The surface this nanobody covers is a short helix and the end of a nearby strand on a Fis family transcriptional regulator from Pseudoalteromonas. The helix presents an aspartate, a phenylalanine and a run of mostly small or polar side chains, while the strand adds hydrophobic residues near the end of the chain. All structures here are modeled, so read every effect on binding as a prediction rather than a measurement.

The target sequence: MTKTEKRLDNALRKVLTTACENIKDVHRDFSHLTHTINLKKPDNTLQVTCFFIDDFALAQANCQQQLPSIERELIEQLRVMGIKPQSINFLVA

The starting nanobody: EVQLLESGGGEVQPGGSLRLSCAASGFTFSNYFDSWYRQAPGKQREWVSSISSDGQTYYAESVKGRFTISRDNAKNTLYLQMSSLRAEDTAVYYCAKVVFPEVGGTRILLEYWGQGTLVTVKP

The two are predicted to dock like this:
């Protein structure tokens, strides 16, 4: 891993941690998020997976339009880095 | 495969009542999340109400106090009792069932939809 890739990785983890904390403040049944990225091609390889605490939590969030709100938060936080997520998925923890 | 069939739609005067039904058939799941949605002409589909398999109910603010969701497990049928109907309630109403099968060791969210039933509240 190059020094530039390490700096990108560290910055990305910080941004996503902030996004996760902001999401938890608004969406109580949100559990956590994970990501994958190719640091050699960061512009179009970021995948984010968001987890809700259980089946009903995810179904409720889907019905109440919470998922677009979470997507907007992630996109806004990642804009500082000039990175757009290739995908944002929602699963049960 | 789950199949859903709505019924009970029709024309009604303002202040009137209707009961919608959604009969489910096919494969069954012990954990599910049943919902009613509606779509007025030219508008996006909006969530109305939900009931979980353990009996917890949820309502959109616009229908609280006027609509009641319920389920008859023996008949595998979802209901929406609508009262105090207004012109703004005119829409095609859809039932949906969300289930949580395991595919490849991962539990996913799978959603089934009915064909819809039209409710018209006359001006």

Numbering is sequential along each chain and follows no antibody scheme. Target residues are always labeled as such, and all others belong to the binder. Each design is built on the running best and compared with it, beginning with the starting nanobody.

## Design 1: positions 58 and 103

Y58 in CDR2 rests against target Q60, while V103 in CDR3 has no steady partner. What happens to affinity when Y58→L and V103→G are introduced?

Predicted affinity falls, and the pair is dropped. The model cannot place this binder reliably, so there are no contacts to show which replacement is responsible.

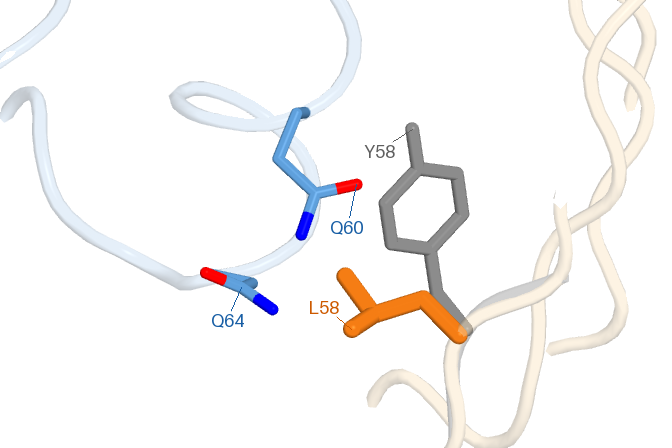
Y58→L laid onto the earlier pose near target Q60 and Q64, with the old side chain gray, the new one orange and target residues blue. Dashes in these pictures mark polar contacts in a single prediction; the discussion ignores those that don't recur across predictions.

## Design 2: positions 33 and 100

F33 in CDR1 touches target A59, Q60 and C63, and F100 in CDR3 touches target D55, F56 and A59. Do F33→Y and F100→Y make the binder stickier?

No, it is predicted to be less sticky, with no dependable binding arrangement. Each ring gains only a hydroxyl, which may be costly to bury against the helix.

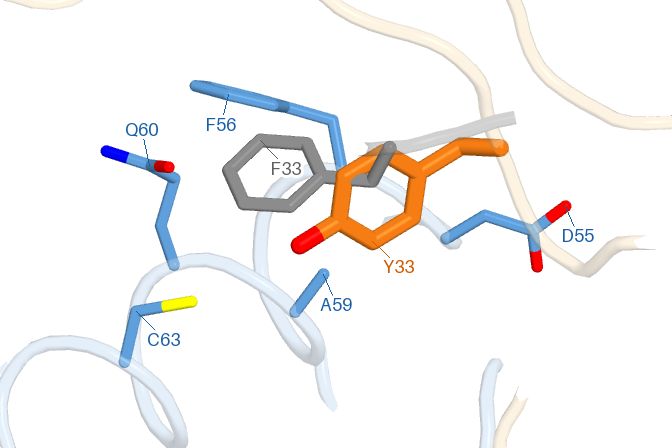
F33→Y beside target D55, F56, A59, Q60 and C63.

## Design 3: positions 33 and 98

F33 lies on the target helix, and V98 just grazes target A59. Could F33→M and V98→I cost the binder some of its grip?

Yes, the modeled grip loosens, and the binder's placement becomes uncertain. Both replacements are hydrophobic, which suggests that shape matters too: flexible methionine may be a poor substitute for a flat ring.

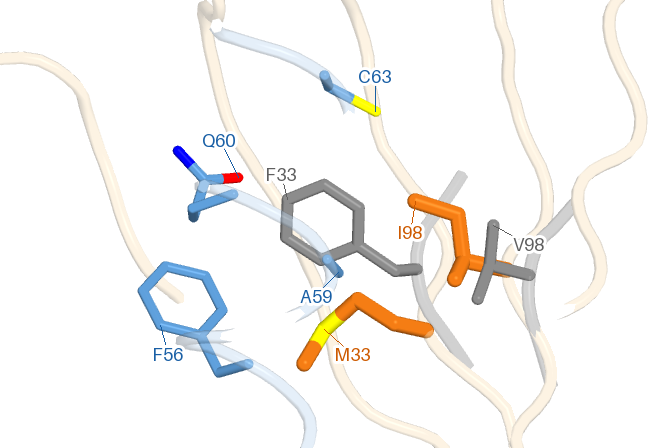
F33→M and V98→I with target F56, A59, Q60 and C63.

## Design 4: positions 52 and 100

S52 and F100 both touch target F56, and F100 also reaches target D55 and A59. Are S52→V and F100→R tolerated without loss of affinity?

No, affinity is predicted to drop, and no trustworthy complex emerges. Arginine could in principle pair with target D55, but that may not repay the loss of aromatic packing. The valine may also contribute.

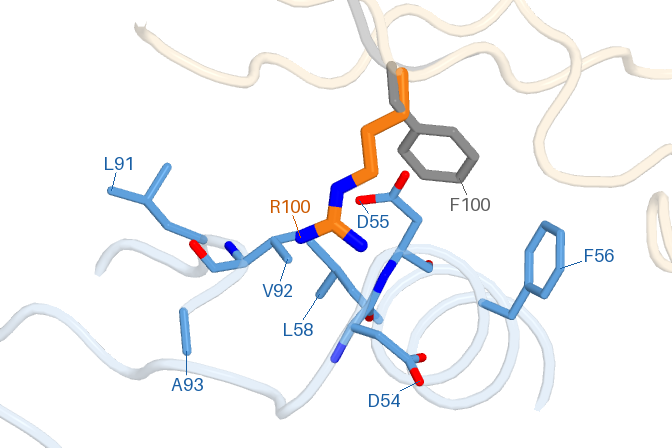
F100→R laid onto the earlier pose, with target D55, F56, L58 and L91 among the residues drawn.

## Design 5: positions 33 and 54

F33 covers target A59, Q60 and C63, while the binder's D54 meets target F56. Would F33→K and D54→V tighten or loosen the grip?

Loosen it, according to the model, which finds no clear way to seat the binder. Putting a charged lysine against an uncharged patch is one plausible cause.

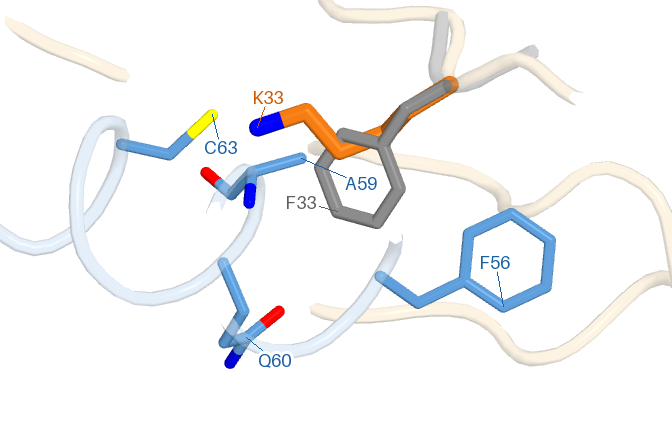
F33→K overlaid on the earlier pose near target F56, A59, Q60 and C63.

## Design 6: positions 32 and 111

Y32 only brushes target F56, as E111 does target N62. What happens to affinity with Y32→S and E111→S?

Computed affinity falls, so the starting nanobody remains the running best. The variant has no reliable pose, and such light contacts do not readily explain the loss.

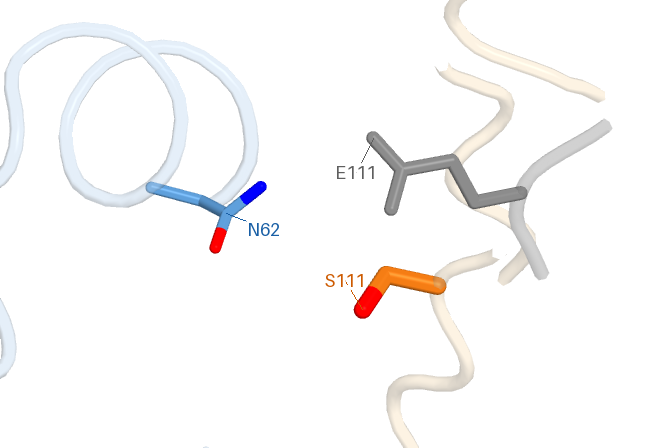
E111→S next to target N62.

## Design 7: positions 56 and 58

In CDR2, Q56 makes no lasting contact and Y58 leans on target Q60. Do Q56→R and Y58→L make the binder stickier?

Yes, it is predicted to be stickier, and it becomes the running best. R56 and L58 both settle against target F56, and L58 keeps the contact with target Q60. Elsewhere, L109 picks up target N62 while F33 lets go of target Q60.

Enclosing the target's phenylalanine more fully is the likely benefit, since leucine and arginine both pack well against aromatic rings. Y58→L also appears in the unsuccessful first design, so the replacement that accompanies it matters.

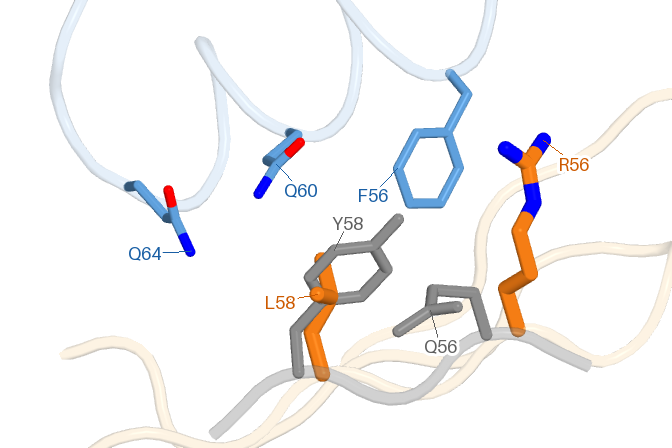
Y58→L and Q56→R with target F56, Q60 and Q64.

## Design 8: positions 106 and 108

T106 and I108 in CDR3 both lie against target L91 on the strand. Could T106→R and I108→G cost the binder some grip?

No, the predicted grip tightens, and both replacements carry forward. R106 spans target F51 and L91, while G108 only skims target L58 and L91. Arginine's longer reach may cover more of the hydrophobic patch, and glycine may let the loop settle, but their effects cannot be separated.

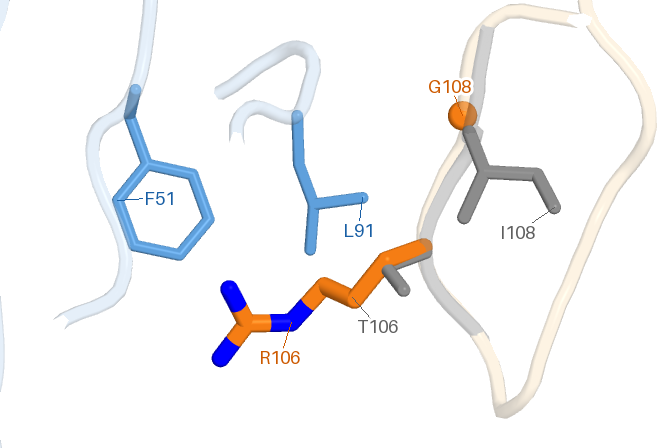
T106→R and I108→G with target F51 and L91.

## Design 9: positions 106 and 108

R106 now touches target F51 and L91, with G108 at the edge of contact. Are R106→K and G108→H tolerated without loss of affinity?

Yes, predicted affinity is about unchanged, and the running best keeps R106 and G108. K106 and H108 both touch target L91, but position 106 no longer reaches target F51. Added packing at one position may offset the loss at the other.

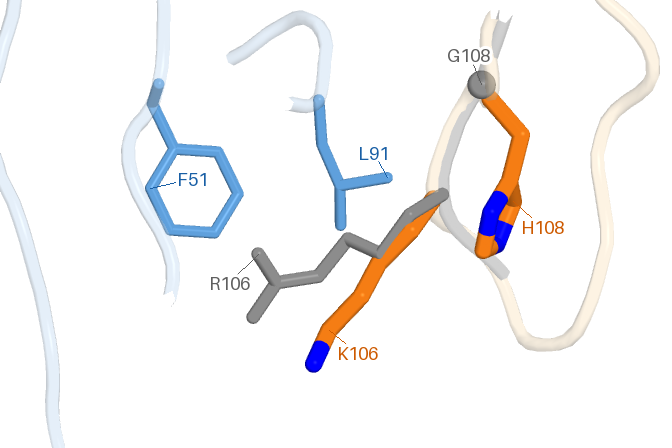
R106→K and G108→H beside target F51 and L91.

## Design 10: positions 106 and 107

R106 sits on target F51 and L91. Its neighbor R107 forms a salt bridge with target D55 and lies against target V92, with a hydrogen bond joining their backbones. Would R106→H and R107→K tighten or loosen the grip?

Tighten it, the model predicts, making this the running best. H106 touches target F51, L91 and A93 and hydrogen bonds to the backbone of target V92. K107 preserves the arginine's interactions, and V103 now reaches target L91.

Histidine plausibly suits this spot because its compact ring can both pack and hydrogen bond, though the lysine may share the credit.

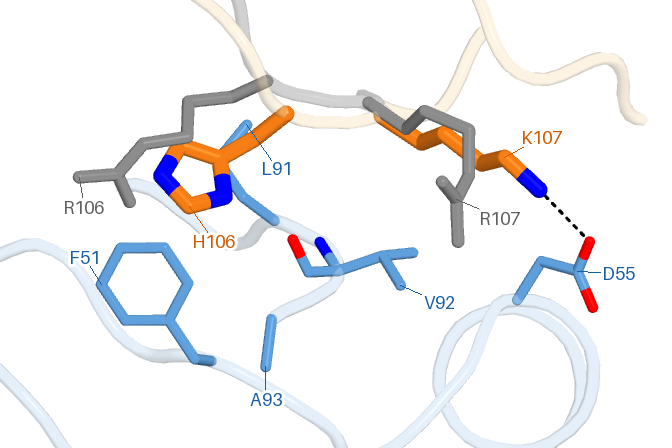
R106→H and R107→K with target F51, D55, L91, V92 and A93.

## Design 11: positions 52 and 58

S52 and the binder's L58 both contact target F56, and L58 also meets target Q60. What happens to affinity with S52→L and L58→D?

Predicted affinity falls sharply. L52 still touches target F56, but D58 loses that ring and scarcely reaches target Q60. The framework's W47 also parts from target Q64. A short, charged aspartate is probably a poor neighbor for phenylalanine, and the larger residue at 52 may add crowding.

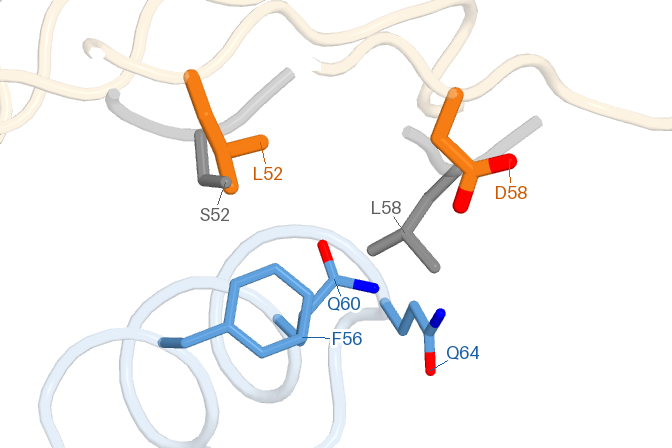
L58→D and S52→L near target F56, Q60 and Q64.

## Design 12: positions 106 and 108

H106 contacts target F51, L91 and A93 and bonds to target V92, while G108 grazes target L58 and L91. Do H106→K and G108→P make the binder stickier?

No, it is predicted to be far less sticky. K106 keeps only target L91, which P108 hardly touches. K107 loses its backbone bond to target V92 and V103 leaves target L91, although F100 gains target L58 and V92.

Lysine at 106 is tolerated in design 9, so suspicion falls on proline, whose rigid ring may pull the loop out of line with the strand. Losing histidine's contacts could add to the cost.

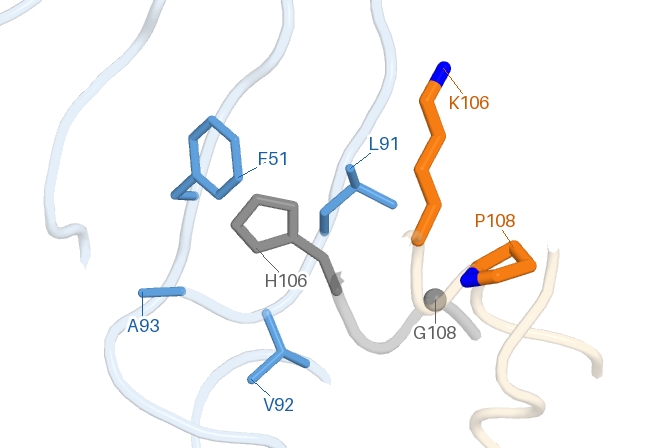
H106→K and G108→P with target F51, L91, V92 and A93.

## Design 13: positions 106 and 107

H106 and K107 both hydrogen bond to target V92, and K107 pairs with target D55. Could H106→M and K107→E cost the binder some grip?

Yes, the modeled grip loosens greatly, leaving no credible pose. Glutamate would put a negative charge beside the target's aspartate, and methionine cannot reproduce histidine's hydrogen bond, so both are plausible causes.

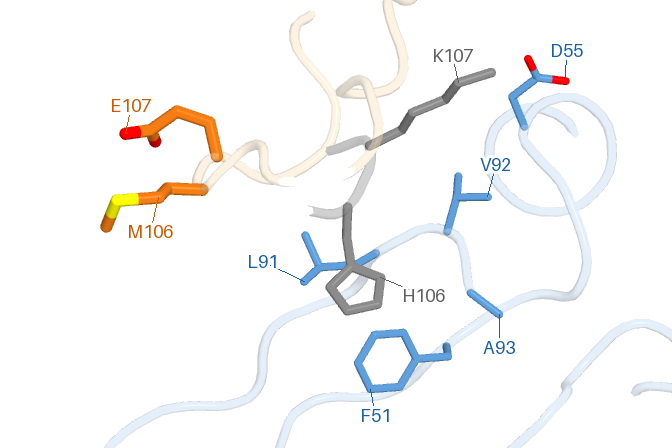
H106→M and K107→E laid onto the earlier pose near target F51, D55, L91, V92 and A93.

## Design 14: positions 56 and 109

R56 lies against target F56, and L109 against target L58 and N62. Are R56→S and L109→D tolerated without loss of affinity?

No, much of the predicted affinity is lost, and the binder cannot be placed with confidence. Serine is probably too short to cover the ring, while aspartate would press a charge against the target's leucine.

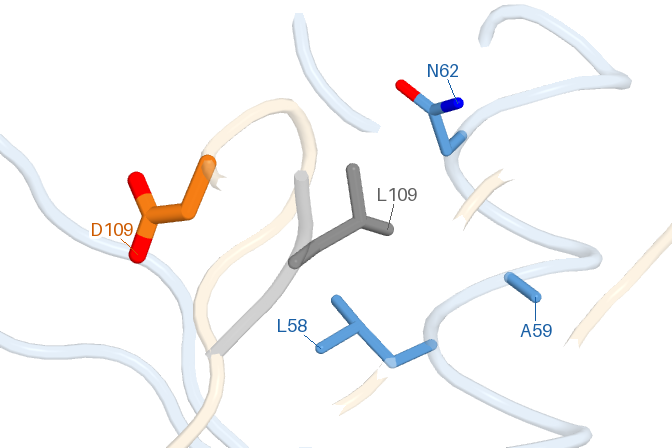
L109→D overlaid on the earlier pose beside target L58, A59 and N62.

## Design 15: positions 33 and 98

In the running best, F33 contacts target F56, A59 and C63, and V98 lightly touches target A59 and N62. Would F33→Y and V98→W tighten or loosen the grip?

Loosen it considerably, by prediction, with no settled binding arrangement. Both replacements add bulk where there may be little room. F33→Y has now appeared in two weaker designs, though never alone.

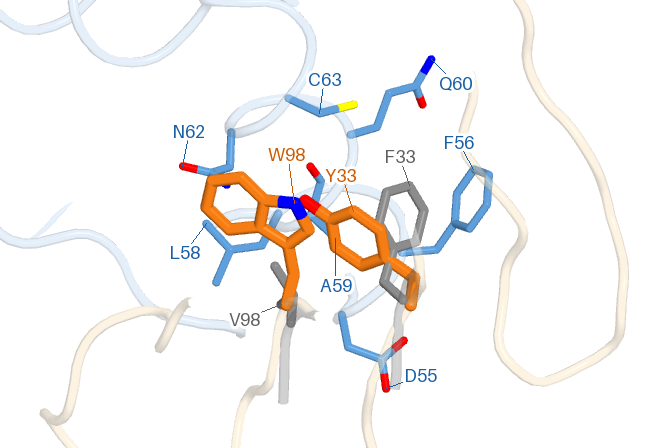
F33→Y and V98→W laid onto the earlier pose, with target residues including F56, A59, N62 and C63.

## Design 16: positions 35 and 100

S35 just reaches target C63, while F100 rests on target D55 and A59. What happens to affinity when S35→Y and F100→I are introduced?

Computed affinity falls steeply, even though new contacts form. Y35 touches target C63 and hydrogen bonds to the backbone of target A59, and I100 meets target D55, L58 and A59.

The whole binder shifts, however. It gains some other helix contacts, but F33 loses target C63, V103 loses target L91 and H106 loses target F51. The large tyrosine may be levering the binder out of a better fit.

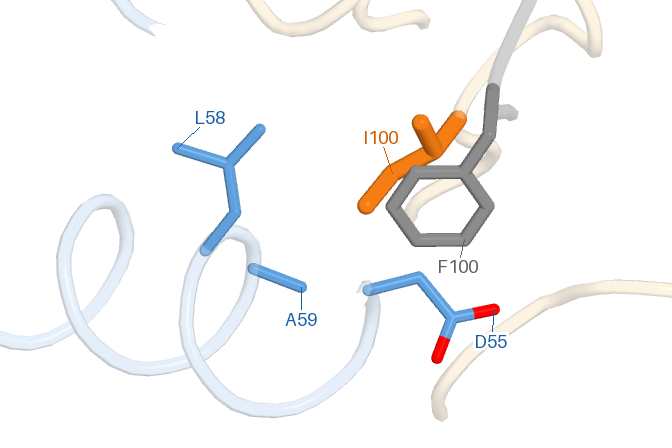
F100→I with target D55, L58 and A59.

## Design 17: positions 106 and 107

H106 covers target F51, L91 and A93, and K107 supplies the salt bridge to target D55. Do H106→W and K107→M make the binder stickier?

No, it is expected to be much less sticky, and its position on the target is unresolved. Methionine has roughly lysine's length but cannot form a salt bridge, and tryptophan may be too large for histidine's place.

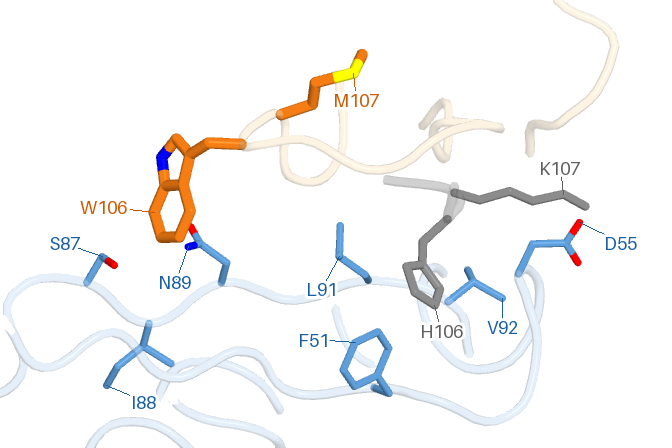
H106→W and K107→M overlaid on the earlier pose, with target residues including F51, D55, L91 and V92.

## Design 18: positions 98 and 100

V98 sits at the fringe of target A59 and N62, and F100 presses on target D55 and A59. Could V98→A and F100→P cost the binder some grip?

Yes, the predicted grip loosens severely. The binder adopts a different pose, in which neither new residue holds a steady contact. Removing the ring while constraining the backbone with proline may reshape CDR3.

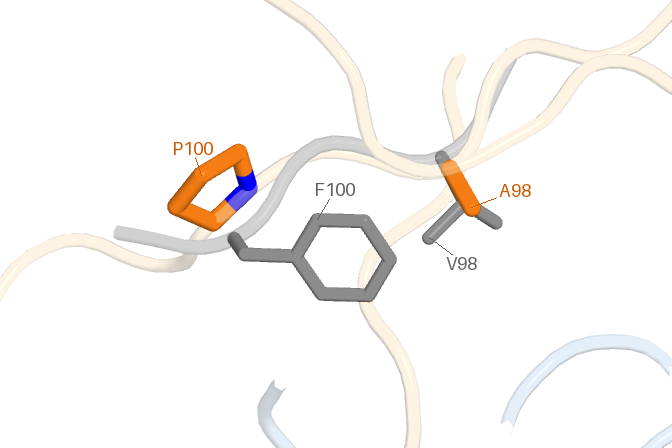
F100→P and V98→A, with the old binder laid onto the new pose and no target residue close enough to draw.

## Design 19: positions 56 and 109

R56 contacts target F56, while L109 reaches target L58 and N62. Are R56→H and L109→V tolerated without loss of affinity?

No, the predicted loss is large, and no reliable complex is found. Both new side chains are shorter and may fail to reach their partners, even though valine remains hydrophobic.

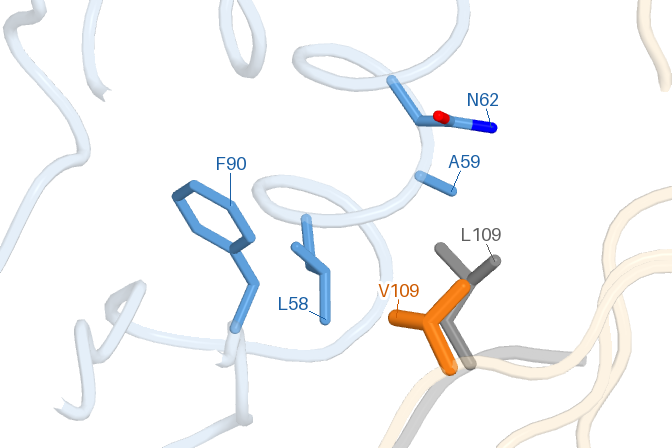
L109→V near target L58, A59, N62 and F90.

## What this target wants

The best design overall is design 10, which is predicted to bind far better than the start. It carries Q56→R, Y58→L, T106→H, R107→K and I108→G.

Its sequence: EVQLLESGGGEVQPGGSLRLSCAASGFTFSNYFDSWYRQAPGKQREWVSSISSDGRTLYAESVKGRFTISRDNAKNTLYLQMSSLRAEDTAVYYCAKVVFPEVGGHKGLLEYWGQGTLVTVKP

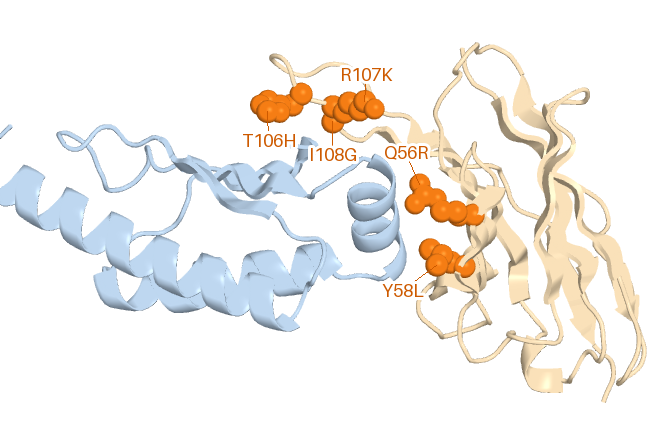
The whole final complex, with the target pale blue, the binder pale orange and side chains that differ from the start as orange spheres.

Along the helix, the predictions favor close, mostly hydrophobic packing. F33 and F100 flank target A59, while small S52, long R56 and nonpolar L58 gather around target F56. Framework residues Y37 and W47 cover target C63, and L109 meets target L58. Hydrogen bonds from N31 to target D55 and from E111 to target N62 complete this face.

At the strand, they favor histidine at 106, packing against target F51, L91 and A93 while bonding to the backbone of target V92. A positive side chain at 107 pairs with target D55, V103 adds cover for target L91, and glycine at 108 may help the loop lie alongside.

The predictions argue against replacing either phenylalanine, placing acids at 58, 107 or 109, shortening 56 and 109, adding large rings at 35 or 98, and putting proline at 100 or 108. Because the replacements come in pairs, these preferences are firmer as an overall pattern than as verdicts on any single residue.